# Design review: a minibinder for a putative Klebsiella efflux protein

An isoleucine near the end of the target chain stands out at this site, surrounded by side chains from every helix of the 64-residue starting binder. The target is a putative outer membrane efflux protein from Klebsiella, possibly just one domain of it.

Target sequence: MLNIDQVAHDTAAAVVQVQGYQKLVDIAKAQVNSLKQIGDLIRQRNDAGASSLSDVVQTDTRVEGAQSTLLQYQAALQRWKATLATYIGIGRH

Starting binder: MSLEEAKERAIEALRALREKRRSSGKATPESEEAFEIKEKAVRKVEDKETVELALEKVEKALAQ

Structure prediction before any mutation:
Amino acid sequence: MLNIDQVAHDTAAAVVQVQGYQKLVDIAKAQVNSLKQIGDLIRQRNDAGASSLSDVVQTDTRVEGAQSTLLQYQAALQRWKATLATYIGIGRH
Amino acid sequence: MSLEEAKERAIEALRALREKRRSSGKATPESEEAFEIKEKAVRKVEDKETVELALEKVEKALAQ
Repeated sequence: MLNIDQVAHDTAAAVVQVQGYQKLVDIAKAQVNSLKQIGDLIRQRNDAGASSLSDVVQTDTRVEGAQSTLLQYQAALQRWKATLATYIGIGRH
Repeated sequence: MSLEEAKERAIEALRALREKRRSSGKATPESEEAFEIKEKAVRKVEDKETVELALEKVEKALAQ
């Protein structure tokens, strides 16, 4: 059970978390885009016989991992946004 | 509505809630500090969805 003073202090901390996860989401989006560009190049080389199927699979796996990380950061961001909004609106329940 | 419009409305609603608490005799130094921190938090948020959700919750509190 949170009193109004505890909710106010937790509100400030929640702002920091939202800001932090927003930066992580931005970084993760850039990583996904970079790996997709690399994957497109590797696929073009494979179509031309200049890279292996194993290279294509490895690149696809790295894109999938980056996408999973992005989703994790997006989920954490959404949880902190909801928590922050609750704290601003006079706490839980 | 724009992010800035949402912020203005959320701050106005917080100020109304603060005044309601003052006029009912329930204001404390702690609750006054809490409202200042909440207003500061609204100003720092750069996501419209979060501000709109906060506005909705403050408006609910105001109606009670």

That residue is target Ile88, and the binder meets it with Leu14, Lys38, Ala41, Val42, Ala54 and Val58. Along the same target helix, Ala85 lies against the binder's third helix and Lys81 pairs with binder Asp47. All structures and outcomes here come from computation, not from measurement.

## 1. Lysine 57 to tyrosine

Changing binder lysine 57 to tyrosine leaves the modelled interface about level. The ring keeps this third-helix position against target Ala85 and Thr86 and extends to Gly89 and Ile90, while binder Val58 also reaches Gly89. The wider coverage brings no clear benefit, so the starting design remains the running best.

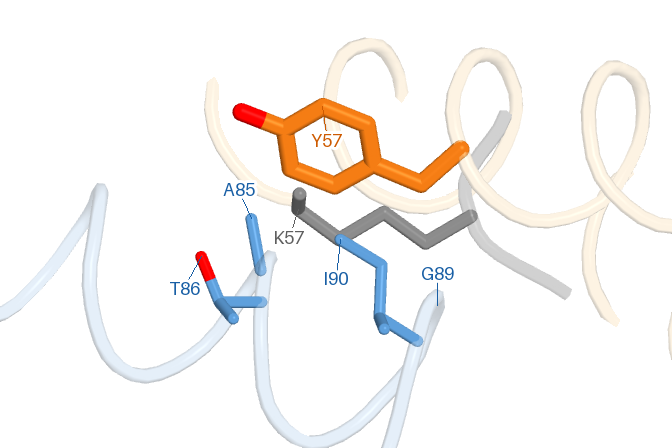
Lysine 57 (gray) to tyrosine (orange), with target Ala85, Thr86, Gly89 and Ile90 in blue. Dashes in these pictures mark polar contacts in a single prediction; the text follows the consensus of the predictions, so the two can differ.

## 2. Valine 58 to alanine

Valine 58 to alanine is predicted to destabilize the complex and is dropped. Valine rests against target Ile88 from the third helix, whereas the mutant cannot be placed reliably. Alanine probably leaves too little hydrophobic surface there.

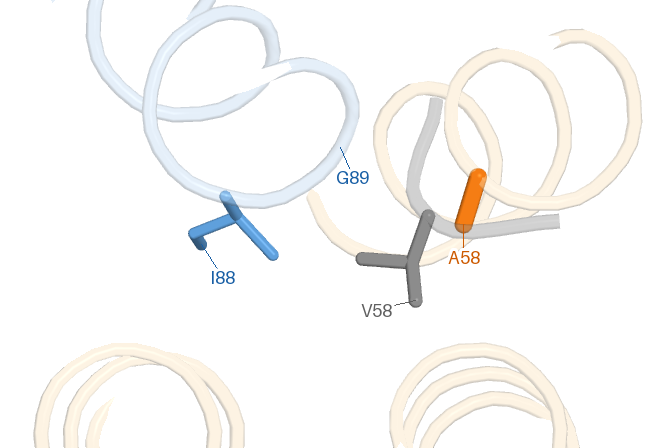
Valine 58 to alanine, beside target Ile88 and Gly89.

## 3. Valine 45 to tyrosine

Valine 45 to tyrosine gives a predicted loss, and valine stays. This loop residue only grazes target Leu84, and with tyrosine the binding geometry becomes uncertain. The ring may crowd the loop, though so faint a contact explains little.

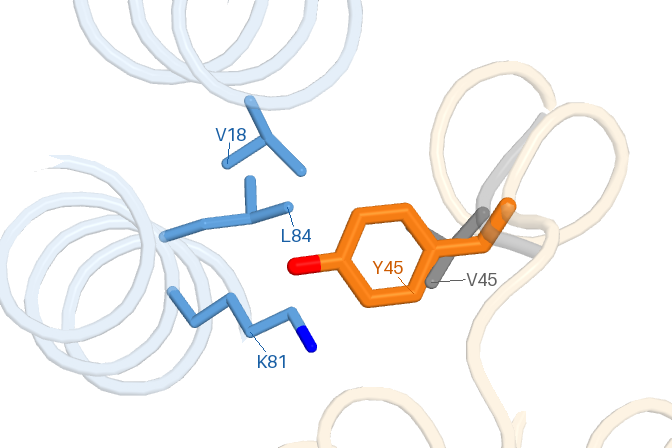
Valine 45 to tyrosine, with target Val18, Lys81 and Leu84.

## 4. Alanine 61 to glutamate

Alanine 61 to glutamate makes no appreciable predicted difference and is not kept. Alanine, near the end of the third helix, has no lasting target contact. Glutamate brushes target Gly89, which binder Val58 now also meets, but the position appears peripheral.

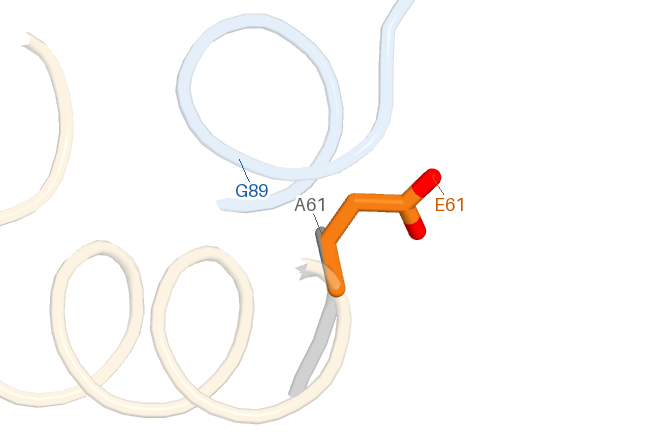
Alanine 61 to glutamate near target Gly89, with the old binder laid onto the new pose.

## 5. Lysine 57 to alanine

With lysine 57 to alanine, the modelled interface deteriorates and the running best stands. Lysine lies across target Ala85 and Thr86, but the mutant finds no dependable placement. Since tyrosine is tolerated, the position seems to need a sizeable side chain more than a positive charge.

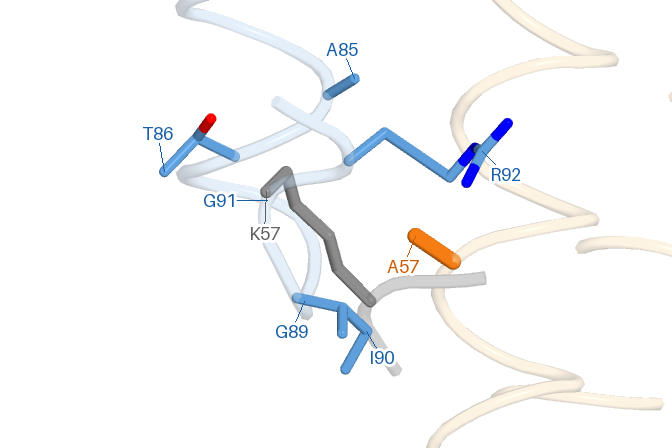
Lysine 57 to alanine, with target Ala85, Thr86 and Gly89 through Arg92.

## 6. Lysine 38 to alanine and valine 58 to threonine

Combining lysine 38 to alanine with valine 58 to threonine brings a large predicted loss, and neither is retained. The original residues flank target Ile88 from the second and third helices, and the mutant's pose is unresolved. Shortening one and adding a hydroxyl to the other could each weaken that nonpolar cover, but their effects cannot be separated.

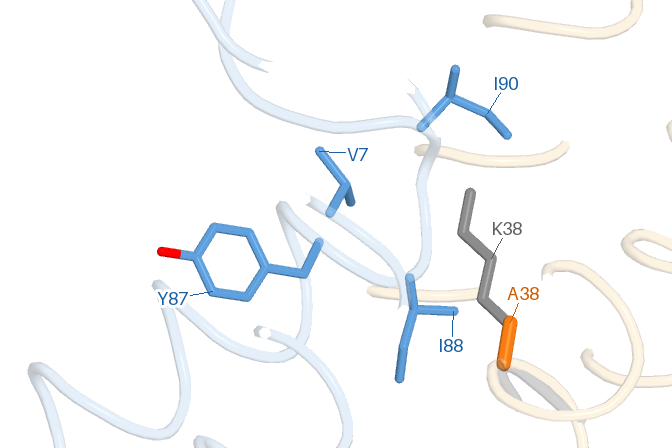
Lysine 38 to alanine, with target Val7, Tyr87, Ile88 and Ile90 and the mutant laid onto the earlier pose.

## 7. Lysine 38 to methionine

Lysine 38 to methionine is predicted to destabilize the complex severely and is rejected. Methionine might be expected to mimic lysine's hydrocarbon stem against target Ile88, yet no reliable pose emerges. This suggests that the charged tip matters too.

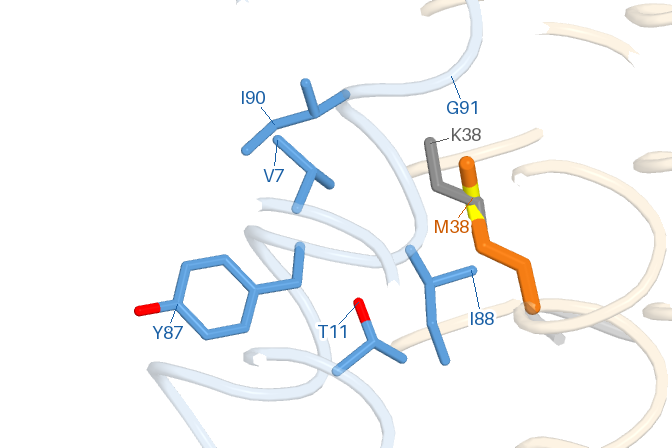
Lysine 38 to methionine, with target Val7, Thr11, Tyr87, Ile88, Ile90 and Gly91.

## 8. Lysine 38 to isoleucine

A predicted loss follows from lysine 38 to isoleucine, so lysine stays. Its contact with target Ile88 again gives way to an uncertain placement. The setback is smaller than with methionine, but both imply that hydrophobicity alone cannot replace lysine.

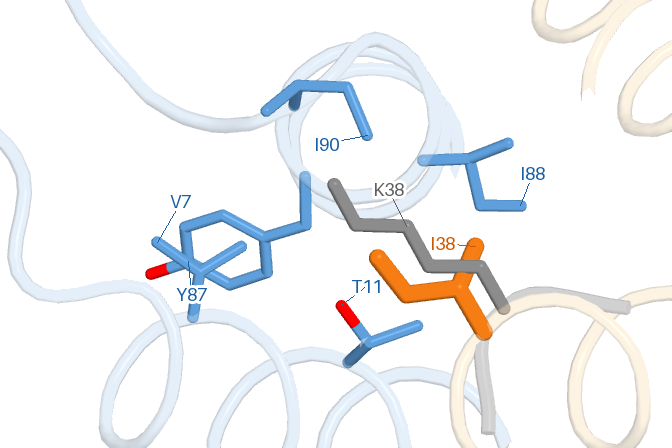
Lysine 38 to isoleucine, with target Val7, Thr11, Tyr87, Ile88 and Ile90.

## 9. Aspartate 47 to glutamate

On changing aspartate 47 to glutamate, the modelled interface deteriorates sharply, and the mutation is discarded. The loop aspartate lies against target Lys81 and forms a salt bridge with it, while the mutant has no trustworthy pose. Both acids carry the same charge, so the extra methylene is the likely problem.

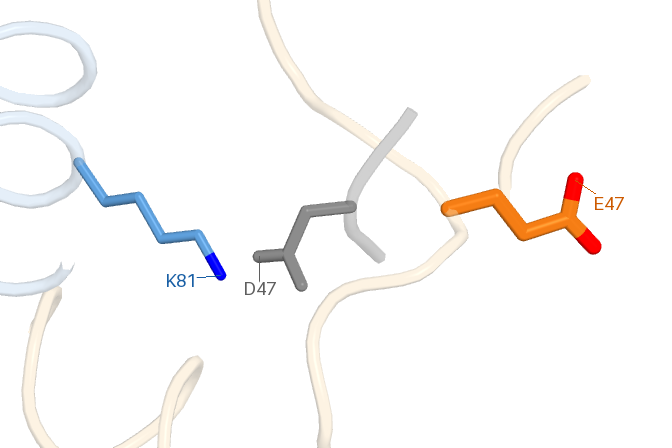
Aspartate 47 to glutamate beside target Lys81, with the mutant laid onto the earlier pose.

## 10. Alanine 34 to isoleucine

Alanine 34 to isoleucine is predicted to stabilize the complex, and this mutant becomes the running best. From the second helix, alanine hardly reaches target Ile4, whereas isoleucine sits against it, plausibly burying more nonpolar surface. Binder Lys57 also picks up target Gly89 and Ile90.

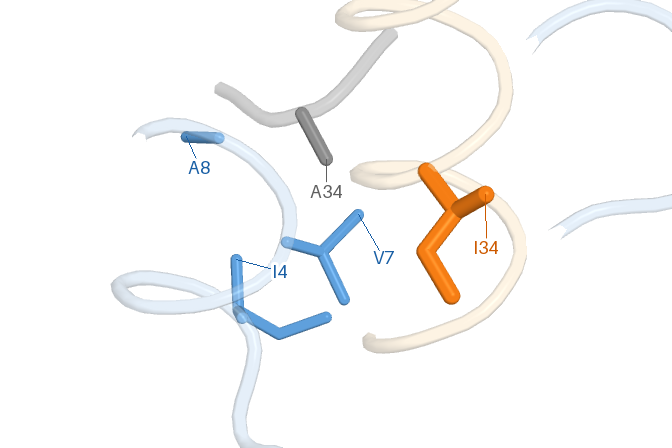
Alanine 34 to isoleucine, with target Ile4, Val7 and Ala8.

## 11. Leucine 53 to methionine and lysine 57 to tyrosine

With leucine 53 to methionine and lysine 57 to tyrosine, the modelled interface improves, and both join Ile34 in the running best. In the preceding design, leucine only skims target Ala85 from the third helix, while the flexible methionine settles against Ala82 and Ala85. Tyrosine keeps lysine's contacts with target Ala85, Thr86, Gly89 and Ile90, and binder Thr50 gains Ala85. This mutant alone cannot assign credit to either mutation.

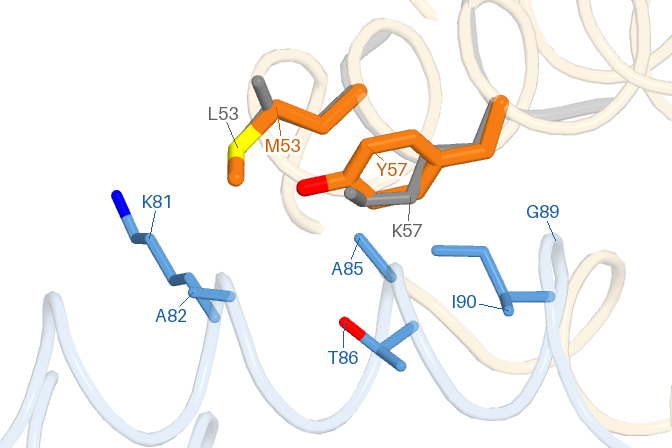
Leucine 53 to methionine and lysine 57 to tyrosine, with target Lys81, Ala82, Ala85, Thr86, Gly89 and Ile90.

## 12. Methionine 53 to leucine

Returning methionine 53 to leucine is predicted to be roughly neutral, and the running best keeps methionine. Leucine holds target Ala85 but gives up Ala82, so that contact looks dispensable. This points to Tyr57 as the likelier source of the previous gain. Because tyrosine makes little difference in the starting design, its value may depend on Ile34.

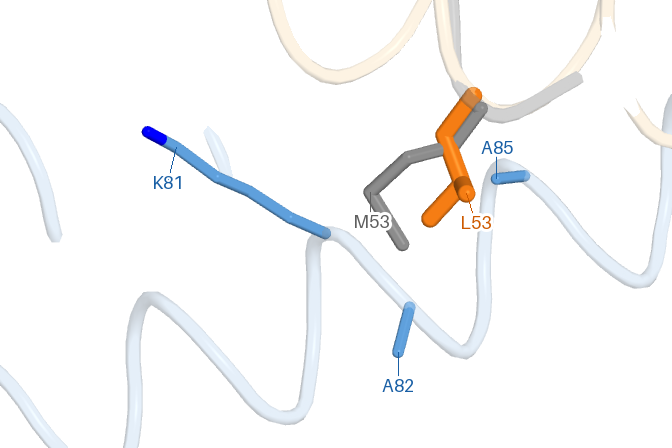
Methionine 53 to leucine, with target Lys81, Ala82 and Ala85.

## 13. Valine 58 to tryptophan

Valine 58 to tryptophan produces a large predicted loss and is set aside. In the running best, valine sits against target Gly89, and the mutant cannot be positioned with confidence. The indole is probably too bulky so near the target backbone. With alanine also disfavored, the acceptable size range seems narrow.

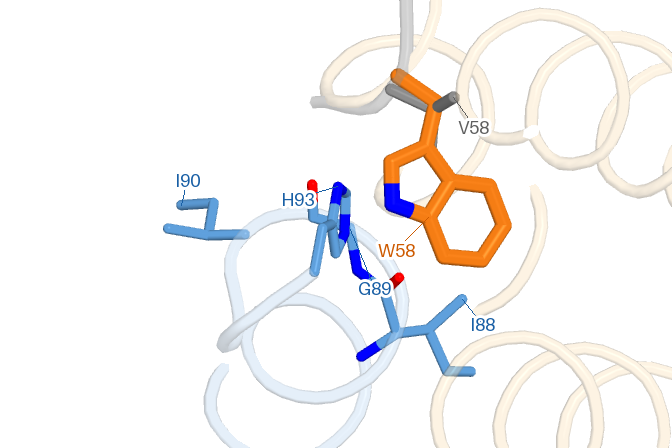
Valine 58 to tryptophan, with target Ile88, Gly89, Ile90 and His93 and the mutant laid onto the earlier pose.

## 14. Aspartate 47 to glutamate

Aspartate 47 to glutamate, now made in the updated running best, is predicted to destabilize the complex strongly, so aspartate stays. This time glutamate keeps both the packing and the salt bridge with target Lys81 and adds Val18. These contacts do not explain the loss, although its recurrence suggests that the loop suits the shorter acid.

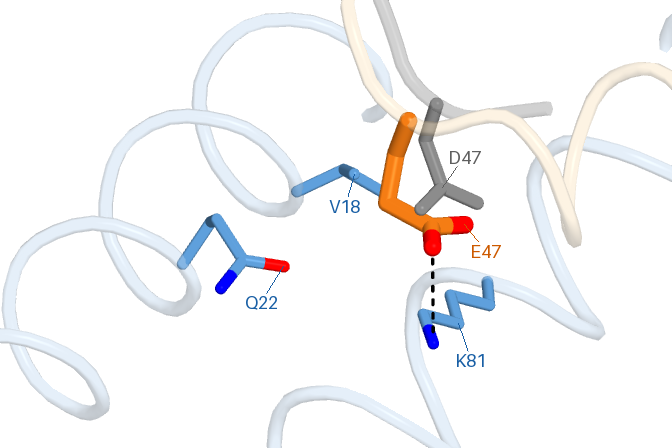
Aspartate 47 to glutamate, with target Val18, Gln22 and Lys81.

## 15. Glutamate 33 to phenylalanine

The change of glutamate 33 to phenylalanine gives a predicted loss and is not carried forward. Either side chain meets target Ile4 from the second helix, so the contacts offer no explanation. Possibly the position is partly exposed and better served by a polar tip.

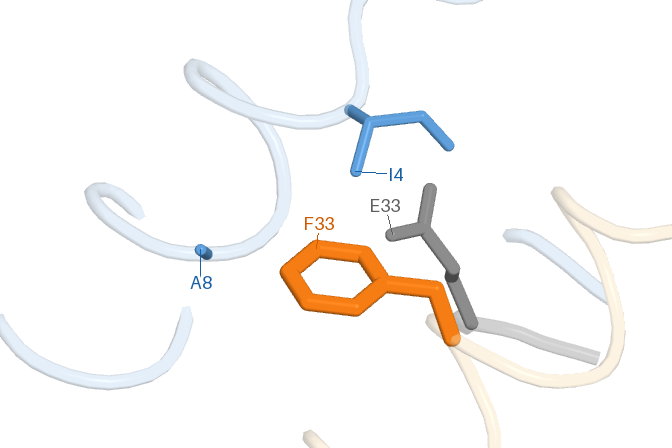
Glutamate 33 to phenylalanine, with target Ile4 and Ala8.

## 16. Glutamate 49 to valine

After glutamate 49 to valine, the modelled interface deteriorates greatly, and the running best is unchanged. Glutamate, early in the third helix, forms a salt bridge with target Lys81, while valine makes no consistent target contact. Losing that charge pair is the likely cause.

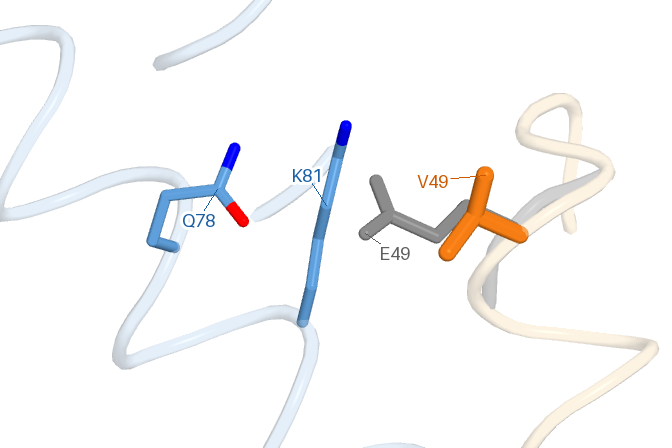
Glutamate 49 to valine, with target Gln78 and Lys81.

## 17. Alanine 10 to leucine

Alanine 10 to leucine yields a predicted gain and enters the running best. Alanine has no persistent target contact from the first helix, but leucine reaches Ile88. The longer side chain probably fills out the hydrophobic pocket around that target residue.

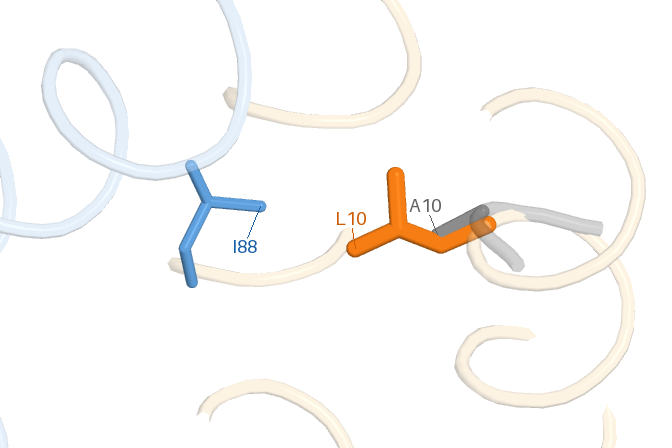
Alanine 10 to leucine, beside target Ile88.

## What the target wants from a binder

The overall best design carries Leu10, Ile34, Met53 and Tyr57. Its interface is confidently modelled and represents a large predicted gain over the start.

Final binder: MSLEEAKERLIEALRALREKRRSSGKATPESEEIFEIKEKAVRKVEDKETVEMALEYVEKALAQ

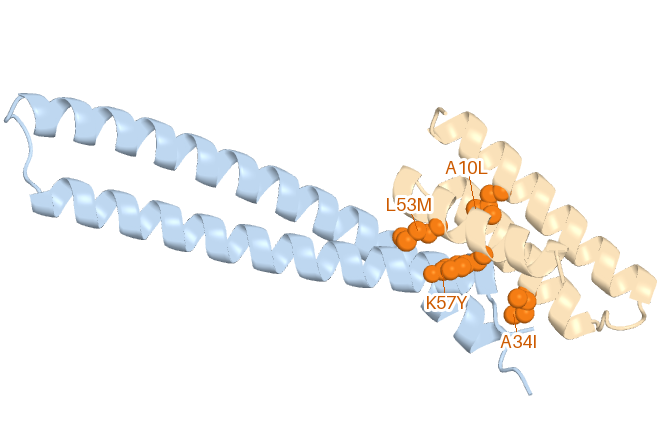
The final complex, with the target pale blue, the binder pale orange and side chains that differ from the start as orange spheres.

The predictions favor a close nonpolar enclosure of target Ile88, supplied by binder Leu10, Ala41, Val42 and Ala54, together with Ile34 against target Ile4 and Val7. They also favor lysine at binder position 38. In the final model it lies along target Ile88 and Gly91 and hydrogen bonds to His93, which may explain why nonpolar substitutes fare poorly.

On the binder's third helix, position 57 suits a large side chain such as tyrosine, spanning target Ala85, Thr86, Gly89 and Ile90. Position 58 suits valine, and position 53 accepts methionine or leucine. Target Lys81 is best served by the acidic pair of binder Asp47 and Glu49.

The predictions argue against lengthening binder Asp47, removing the charge at 38 or 49, trimming 57 or 58 to alanine, and introducing aromatic bulk at 33, 45 or 58.